# Fitting a minibinder to a hemerythrin-like protein from Fusarium oxysporum

This site posed a problem of mixed chemistry. Its largely helical surface placed tyrosines, methionines and a histidine among arginines and acidic side chains, so a binder had to cover greasy patches while accommodating the polar groups beside them. The target was a hemerythrin-like domain-containing protein from Fusarium oxysporum, possibly a single domain of it, and the binder was a 67-residue helical miniprotein. Every structure and outcome here came from computational prediction, and none was measured at the bench.

Target sequence: MGVDLTKPLHVADTPGLETVELTPAMFEVFNRYAVRMDRYHQGFRRTWTMMVNACSSGMLPPRMSQSHFIDAGIRFTQEVTMHHDYEEAYLFPFLARRMPEFRKADKHNPATAELLRQHEVIHHGLGIVAEYLQACRRGTIDFQFSMLREKLDSFGTVLWTHLDQEVKTLGAENMKRYWKLEELDSFPM

Starting binder sequence: DEDDELEDLIFKAKSAALDMKTEDSKKKAEETYDEVKDFLEKHEGNIDPDLLFPINMFFFAYDKRRQ

Structure prediction before any mutation:
Amino acid sequence: MGVDLTKPLHVADTPGLETVELTPAMFEVFNRYAVRMDRYHQGFRRTWTMMVNACSSGMLPPRMSQSHFIDAGIRFTQEVTMHHDYEEAYLFPFLARRMPEFRKADKHNPATAELLRQHEVIHHGLGIVAEYLQACRRGTIDFQFSMLREKLDSFGTVLWTHLDQEVKTLGAENMKRYWKLEELDSFPM
Amino acid sequence: DEDDELEDLIFKAKSAALDMKTEDSKKKAEETYDEVKDFLEKHEGNIDPDLLFPINMFFFAYDKRRQ
């Protein structure tokens, strides 16, 4: 008798406490998922910054070979993709039960939420970067910092905006509008 | 200690799942997946809630990639 590891845990839908003033202890509970999400984003920010700095300077990071740099870039694309795929399959549909910020367009709502539109732009950009770096790793294309930089620049602004906006959307002041305090212990996050 | 052990195991399993290019690396990914599963079964009900998101994300990604 084990936990069903193919499905995330979830909570029953209940209305939030829109007008409740938050004590510091309540703020920490309501802000928990913003903190967790930001922690995951810090790794993405570090690897992005490392890649852009290398492209800007024309120099590999200290003690990192070109092969290791290319592998780090490929891993970056895979990790962000894995993160977003899970969000789209489970986390965002769960949040969308109450939060319009995570809803896709449908028959009754013609607009897909900004966060999901950003995912589409980022997924496309990650695919371009991965394809280029994988070709470099195979030896079919020579690696050039300028080629990598161009591809990163094609979606970088959207990525950084998304990393900030997602965390802000999960912030305590927004979460209290949709969720009760006791519901926040059971998110699939 | 147990939470640190699980975090280390998830990191290893995720790394193996991302590198499933050869039969050897696919076998390694399966072995680390089984280790995560066994760890969770042994500690059922005692998993730090802060680790549920990384765990759920890993299992979703592994299942998708082992195709």

At the start, the binder's first helix formed a salt bridge from Lys14 to target Glu79 and a hydrogen bond from Ser15 to target Arg75, with Leu18 lying against target Arg75, Gln78 and Met82. In its third helix, Phe53, Met57 and Phe60 covered the area around target Tyr86, while Asp50 and Lys64 paired with target Arg36 and Asp85, respectively.

Each mutant was made from the running best, initially the starting design, and compared with it. All replacements were in the binder.

## Asp50Asn, Leu52Met and Asn56Leu

Together, Asp50Asn, Leu52Met and Asn56Leu were predicted to be advantageous, and this mutant became the running best. All three sat in the third helix. Position 50 exchanged its salt bridge with target Arg36 for a hydrogen bond and packing with target Arg39. Met52 reached target Met189, where leucine had found no steady partner, and Leu56 kept the contact with target Tyr86 while adding Pro188. The binder's Phe53 also gained a backbone hydrogen bond to target Tyr40. Better nonpolar coverage may have helped, although no single replacement could be credited.

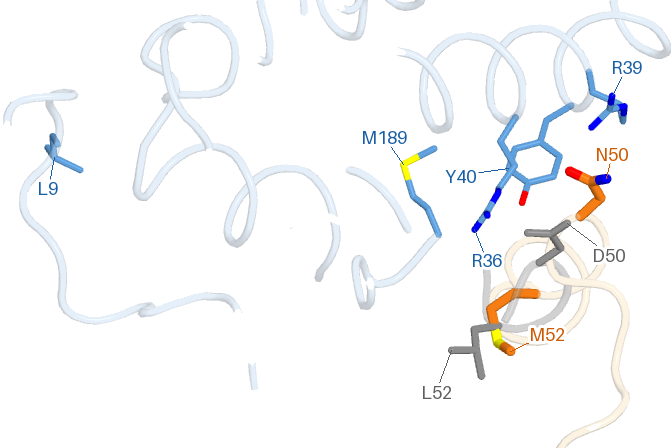
Asp50Asn and Leu52Met are shown with target Arg36, Arg39, Tyr40 and Met189, with old side chains in gray, new ones in orange and target residues in blue. Throughout, dashed lines are the polar contacts of just the one model drawn; some don't hold up in repeat predictions, and the text doesn't count them.

## Phe11Tyr, Leu18Ile and Phe53Thr

The mutant carrying Phe11Tyr, Leu18Ile and Phe53Thr ranked far lower. No reliable binding arrangement emerged, so its new contacts could not be read. In the running best, Phe11 and Leu18 both leaned on target Arg75, while Phe53 lay among target Tyr40, His83, Tyr86 and Met189. A small, polar threonine would cover little of that surface, making it a plausible but unproven cause.

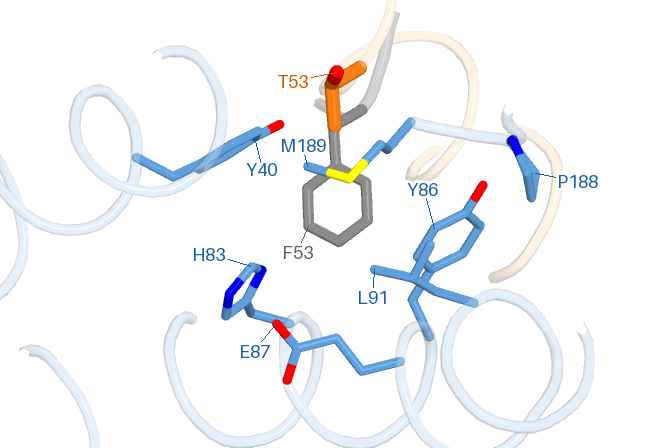
Phe53Thr is shown with target Tyr40, His83, Tyr86 and Met189.

## Phe53Ile, Pro54Leu and Leu56Tyr

Combining Phe53Ile, Pro54Leu and Leu56Tyr was predicted to be severely damaging, and left the binder's placement uncertain. Isoleucine preserved the nonpolar character of position 53 but lacked its flat ring. Larger side chains also replaced Pro54, which had touched target Tyr40, and Leu56, which had touched target Tyr86 and Pro188. So much reshaping within one helical turn may have spoiled the fit.

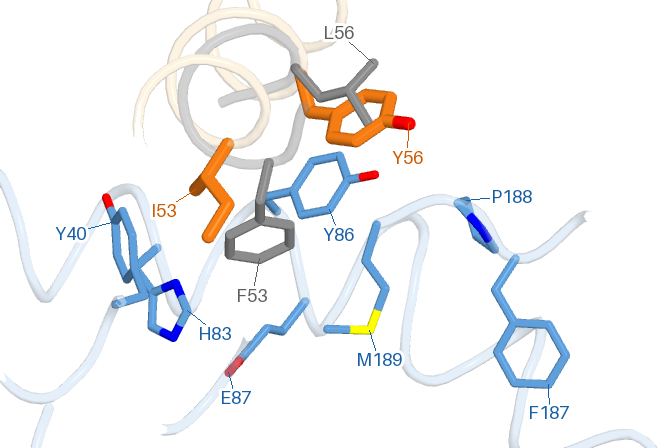
Phe53Ile and Leu56Tyr are shown with target Tyr40, His83, Tyr86 and Pro188.

## Ser15Tyr, Phe53Val and Leu56Met

With Ser15Tyr, Phe53Val and Leu56Met, the design fell far below the running best and had no dependable pose. Tyrosine put a large ring where a small serine had hydrogen-bonded to target Arg75, and methionine made position 56 more flexible beside target Tyr86. Valine probably could not fill the space vacated by Phe53, though the effects could not be separated.

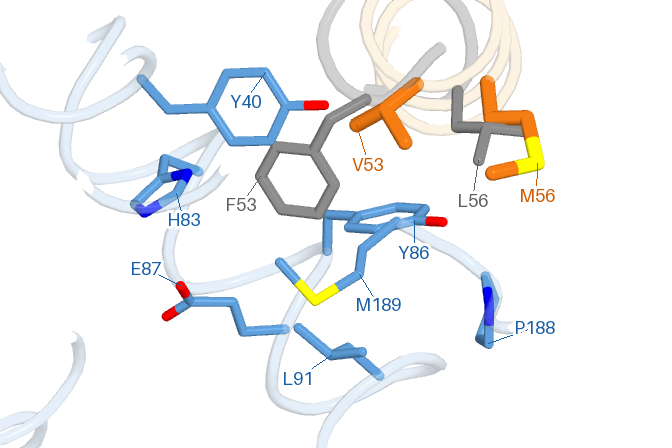
Phe53Val and Leu56Met are shown with target Tyr40, Tyr86, Pro188 and Met189.

## Lys14Glu, Ser15Met and Pro54Gly

A much lower ranking followed Lys14Glu, Ser15Met and Pro54Gly, with no credible complex to inspect. Reversing the charge at position 14 would turn an attraction to target Glu79 into repulsion. Methionine lacked the hydroxyl that Ser15 had offered target Arg75, and glycine left no side chain to rest on target Tyr40. Any of these could have contributed.

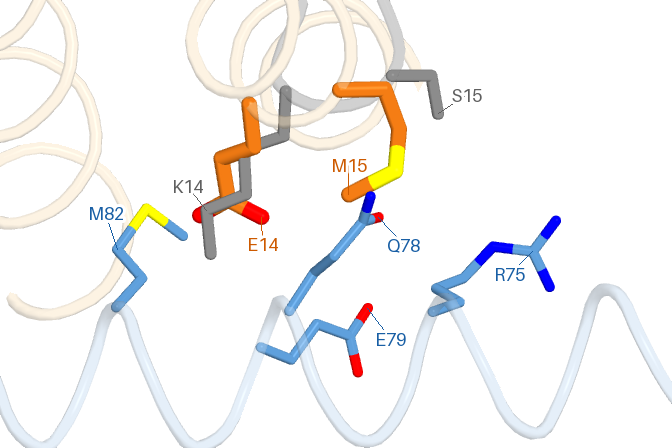
Lys14Glu and Ser15Met are shown with target Arg75, Gln78, Glu79 and Met82.

## Leu18Met, Asn50Asp and Ala61Met

Leu18Met, Asn50Asp and Ala61Met were predicted to be tolerated, ranking about level with the running best, and were not carried forward. Met18 kept target Gln78 but traded Arg75 and Met82 for Glu79. Asp50 formed salt bridges with target Arg36 and Arg39, and Met61 touched target Met82 just as alanine had. The binder's Phe53 gained target Met37 but lost its backbone hydrogen bond. Gains and losses may have cancelled, or each may have mattered little.

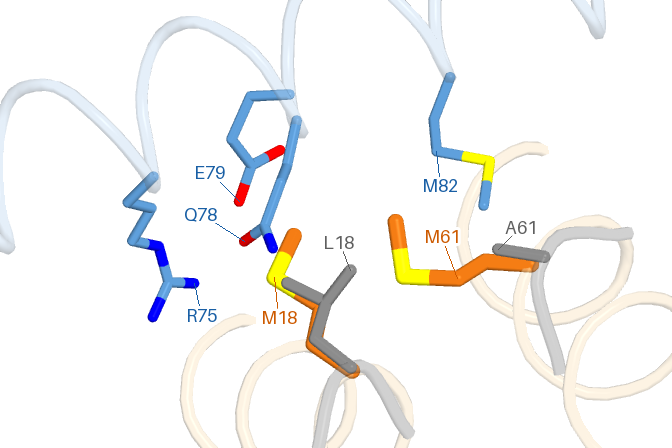
Leu18Met and Ala61Met are shown with target Arg75, Gln78, Glu79 and Met82.

## Ser15Gln, Pro49Gln and Phe53Lys

The set of Ser15Gln, Pro49Gln and Phe53Lys ranked much lower and could not be placed confidently on the target. Glutamines replaced the serine bonded to target Arg75 and a proline that had only grazed target Arg36 and Tyr40. Lysine would bring a positive charge into the largely aromatic surroundings of position 53, where shedding its water would probably be costly.

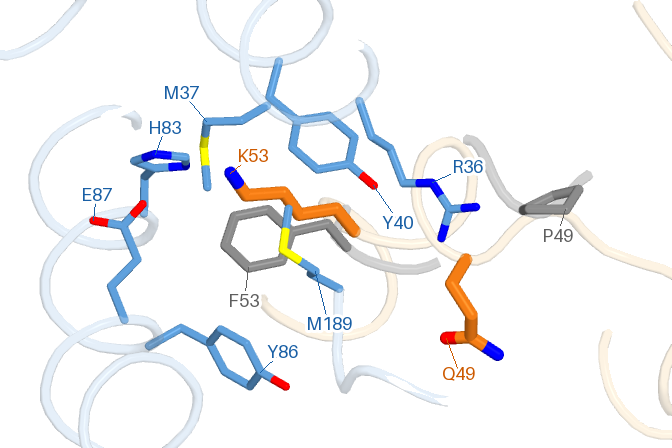
The mutant is laid onto the earlier design's pose to show Phe53Lys and Pro49Gln with target Arg36, Tyr40, His83 and Tyr86.

## Met57Trp

On its own, Met57Trp was predicted to be highly damaging. Methionine in the third helix had fitted against target His83 and Tyr86, whereas tryptophan yielded no trustworthy pose. The likely explanation was crowding, since a rigid double ring cannot bend around its neighbors as methionine can.

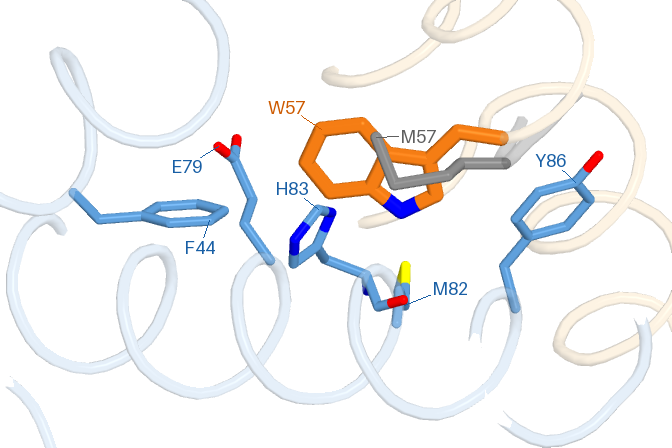
Met57Trp is shown with target Met82, His83 and Tyr86.

## Met57Asn

Met57Asn ranked far higher and became the running best. Where methionine had simply packed, asparagine hydrogen-bonded to target Tyr40 and His83 while still lying against the histidine. The binder's Phe53 gained contact with target Arg36 and Met37 but lost its backbone hydrogen bond, and Leu56 left target Pro188.

Tyrosine and histidine carry polar groups as well as rings. A compact amide apparently suited them because it could satisfy those groups without the bulk of methionine or tryptophan.

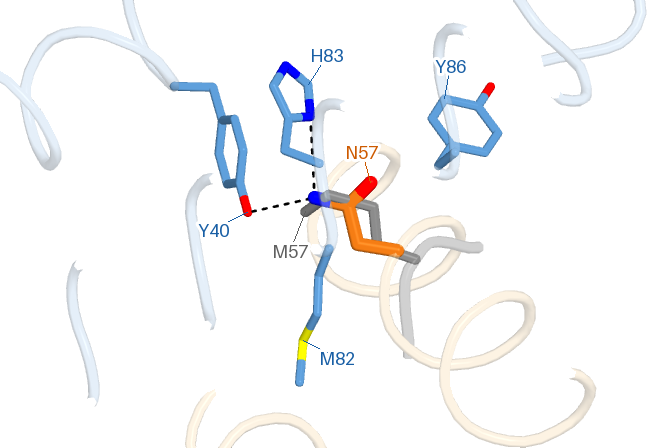
Met57Asn is shown with target Tyr40, Met82, His83 and Tyr86.

## Leu9Lys, Ser15Asp and Met52Asp

The prediction for Leu9Lys, Ser15Asp and Met52Asp was strongly damaging, with no convincing docked structure. Leu9 had made no steady target contact, so a charge there might have acted through the binder's own fold. The aspartates replaced the serine beside target Arg75 and the methionine against target Met189. A short, charged side chain seemed a poor partner for Met189, but the cause remained unresolved.

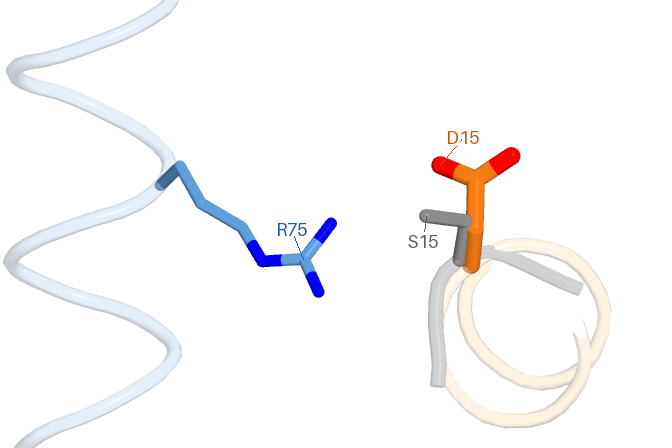
Ser15Asp is shown with target Arg75, with the mutant laid onto the earlier design's pose.

## Met52Glu, Phe53Ile and Asn57Ser

Met52Glu, Phe53Ile and Asn57Ser together ranked lower. Glu52 kept target Met189 and added a salt bridge to target Arg36. Ile53 still touched target Arg36, Met37 and Tyr40 and picked up Met189, but lost His83, Tyr86 and Leu91. Ser57 only brushed the target, seemingly too short for asparagine's hydrogen bonds, and the binder's Asn50 lost its bond to target Arg39. Isoleucine at 53 was thus compatible with a modelled complex, although thinner central contacts probably outweighed the new charge pair.

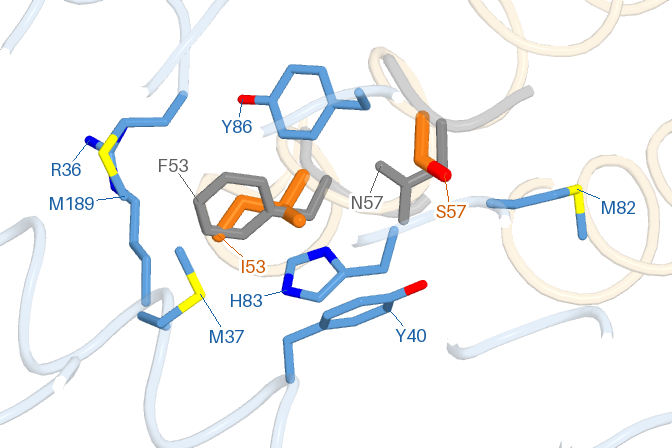
Phe53Ile and Asn57Ser are shown with target Met37, Tyr40, His83 and Tyr86.

## Met52His, Pro54Gln and Phe60Tyr

The combination of Met52His, Pro54Gln and Phe60Tyr was predicted to be advantageous and took over as the running best. Tyr60 retained phenylalanine's contacts with target Asp85, Tyr86 and Ala89 and extended to Tyr90. Gln54 rested on target Tyr40 as proline had, while His52 made only glancing contact with target Met189. The binder's Asn57 shifted its packing from target His83 to Tyr86, and Asn50 lost its hydrogen bond to target Arg39. The longer reach of Tyr60 or a more regular helix without proline might have explained the gain, but neither was tested alone.

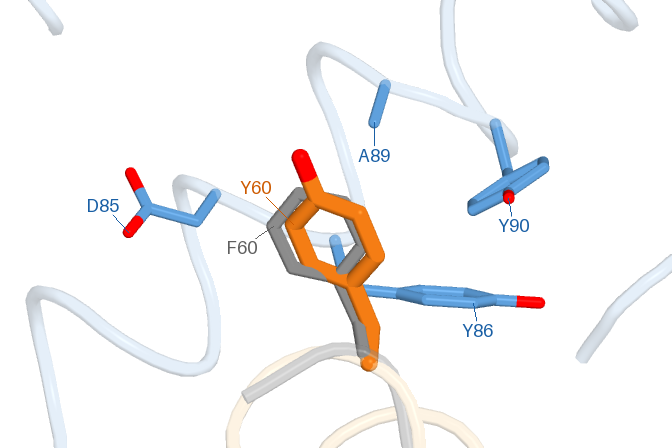
Phe60Tyr is shown with target Asp85, Tyr86, Ala89 and Tyr90.

## Lys14Met

The single replacement Lys14Met ranked lower. Methionine had a similar length but no charge, so the salt bridge from the first helix to target Glu79 vanished and little contact remained there. The binder's Lys64 also lost target Asp85, while Glu7 gained a salt bridge to target Arg39. This suggested that the charge at position 14 helped seat the binder.

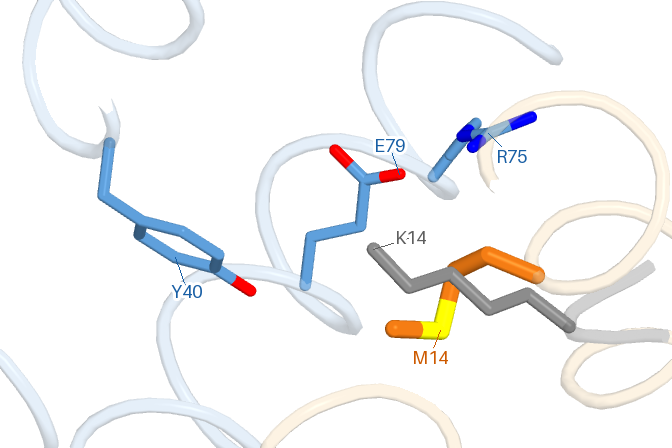
Lys14Met is shown with target Tyr40, Arg75 and Glu79.

## Gln54Phe

Gln54Phe was predicted to be very damaging. The ring kept glutamine's contact with target Tyr40 and added Arg39, but the binder's Asn50 lost that arginine and Lys64 lost target Asp85. The extra bulk may have nudged the third helix out of position, although these changes did not readily explain so large a drop.

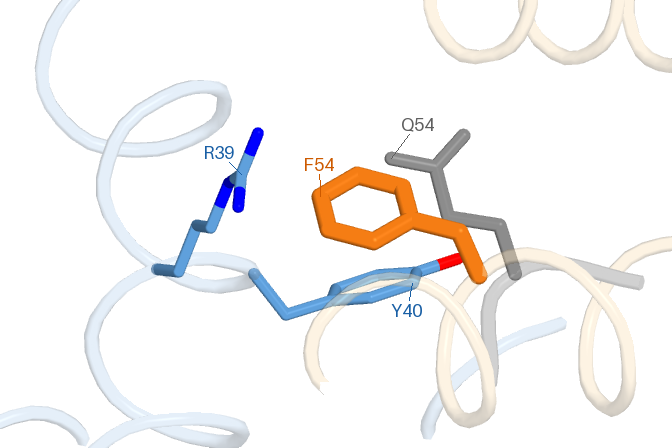
Gln54Phe is shown with target Arg39 and Tyr40.

## Ser15Asp, Gln54Phe and Tyr60Phe

Ser15Asp, Gln54Phe and Tyr60Phe gave a lower-ranking mutant. Asp15 formed a salt bridge and a backbone hydrogen bond with target Arg75, while the binder's Lys14 exchanged target Glu79 for a hydrogen bond to Tyr40. Phe54 again touched target Arg39 and Tyr40. Phe60 kept all of tyrosine's partners and added target Met82, so reaching Tyr90 did not require the hydroxyl. The drop was smaller than for Gln54Phe alone, suggesting partial compensation by one or both of the other replacements.

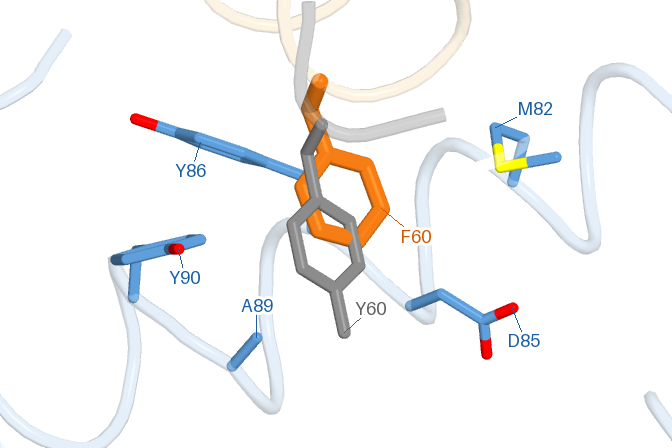
Tyr60Phe is shown with target Met82, Asp85, Tyr86, Ala89 and Tyr90.

## His43Tyr

His43Tyr, in the second helix, was predicted to be damaging. Neither side chain made steady contact with the target, and the only interface change was a new hydrogen bond from binder His52 to the backbone of target Met189. The contacts did not explain this outcome.

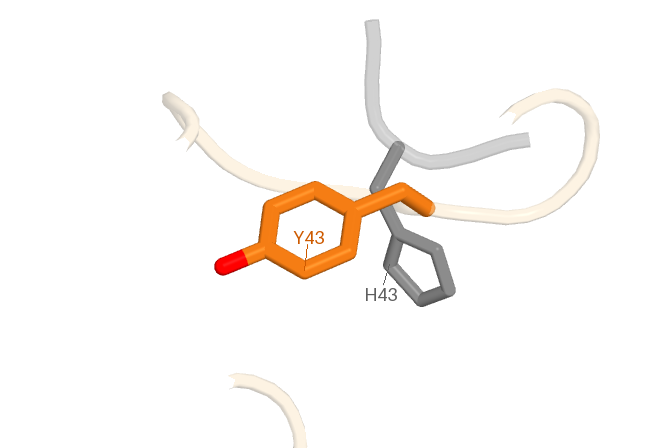
His43Tyr is shown with no target residue close enough to be drawn.

## Pro49Arg

With Pro49Arg, the binder ranked far lower. Proline near the start of the third helix had rested against target Arg36, whereas arginine brought a positive charge close to both target Arg32 and Arg36. Repulsion was the likely cause, perhaps compounded by losing proline's rigidity. New contacts from binder His52 to target Met189 and from Phe53 to target Leu91 did not make up the difference.

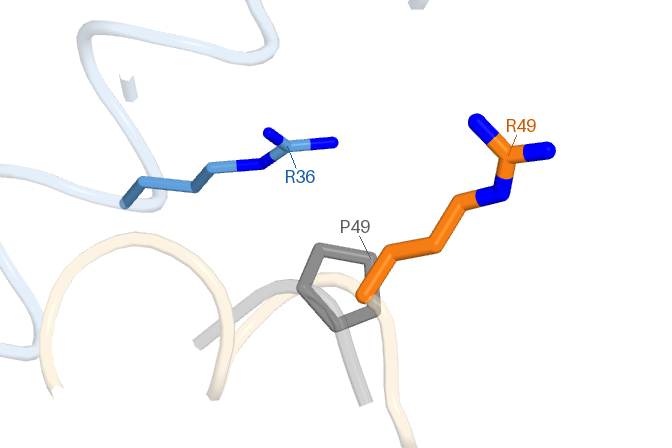
Pro49Arg is shown with target Arg36.

## Glu2Leu, His52Asp and Phe58Leu

Jointly, Glu2Leu, His52Asp and Phe58Leu were predicted to be severely damaging. Positions 2 and 58 had no steady target contacts before or after. Asp52 traded a faint contact with target Met189 for a salt bridge to target Arg36, but the binder's Lys14 lost target Glu79, and Leu18 lost target Arg75 and Met82. Shrinking Phe58 may have disturbed the binder's core and shifted the first helix, though this was not isolated.

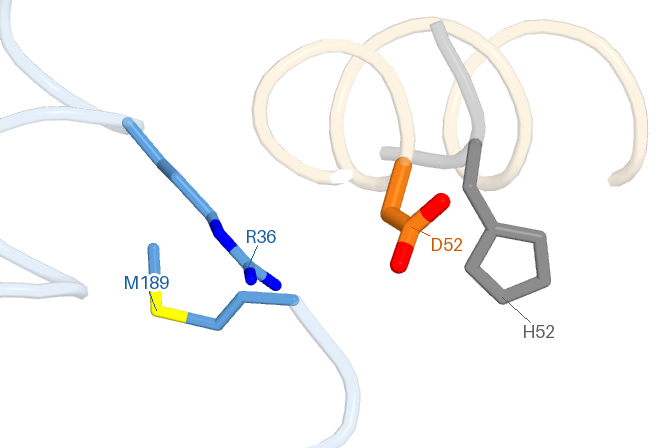
His52Asp is shown with target Arg36 and Met189.

## The overall best design

The best design was the one completed by Met52His, Pro54Gln and Phe60Tyr, which also carried Asp50Asn, Asn56Leu and Met57Asn. It ranked far higher than the start and had a confidently predicted interface. In its final model, Asn57 hydrogen-bonded to target His83 and lay against target Tyr40 and Tyr86.

Final binder sequence: DEDDELEDLIFKAKSAALDMKTEDSKKKAEETYDEVKDFLEKHEGNIDPNLHFQILNFFYAYDKRRQ

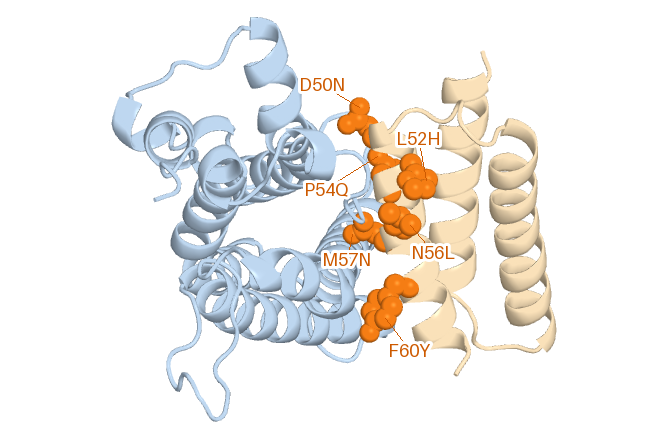
The whole final complex is shown with the target in pale blue, the binder in pale orange and side chains that differ from the start as orange spheres.

## What this target wanted from a binder

The predictions favored a third helix that matched both the rings and the polar groups of target Tyr40, His83 and Tyr86. The clearest preference was for a compact hydrogen-bonding amide at binder position 57. Phenylalanine was favored at 53, since every mutant lacking it ranked lower, although all carried other replacements too. Leucine at 56 and an aromatic ring at 60 accompanied these, extending coverage toward target Met189 and Tyr90.

Around that center, the predictions favored Lys14 opposite target Glu79 and Pro49 against target Arg36. The best design also retained binder Ser15 and Leu18 near target Arg75, and Lys64 opposite target Asp85, though their individual value was not established.

The predictions disfavored tryptophan at binder position 57, phenylalanine at 54 and a positive charge at 49. Mutants with an acid at 52 also ranked lower, even when it paired with target Arg36. Neither an added salt bridge nor a larger side chain reliably improved the predicted binding, and distance from the interface did not guarantee that a replacement was harmless.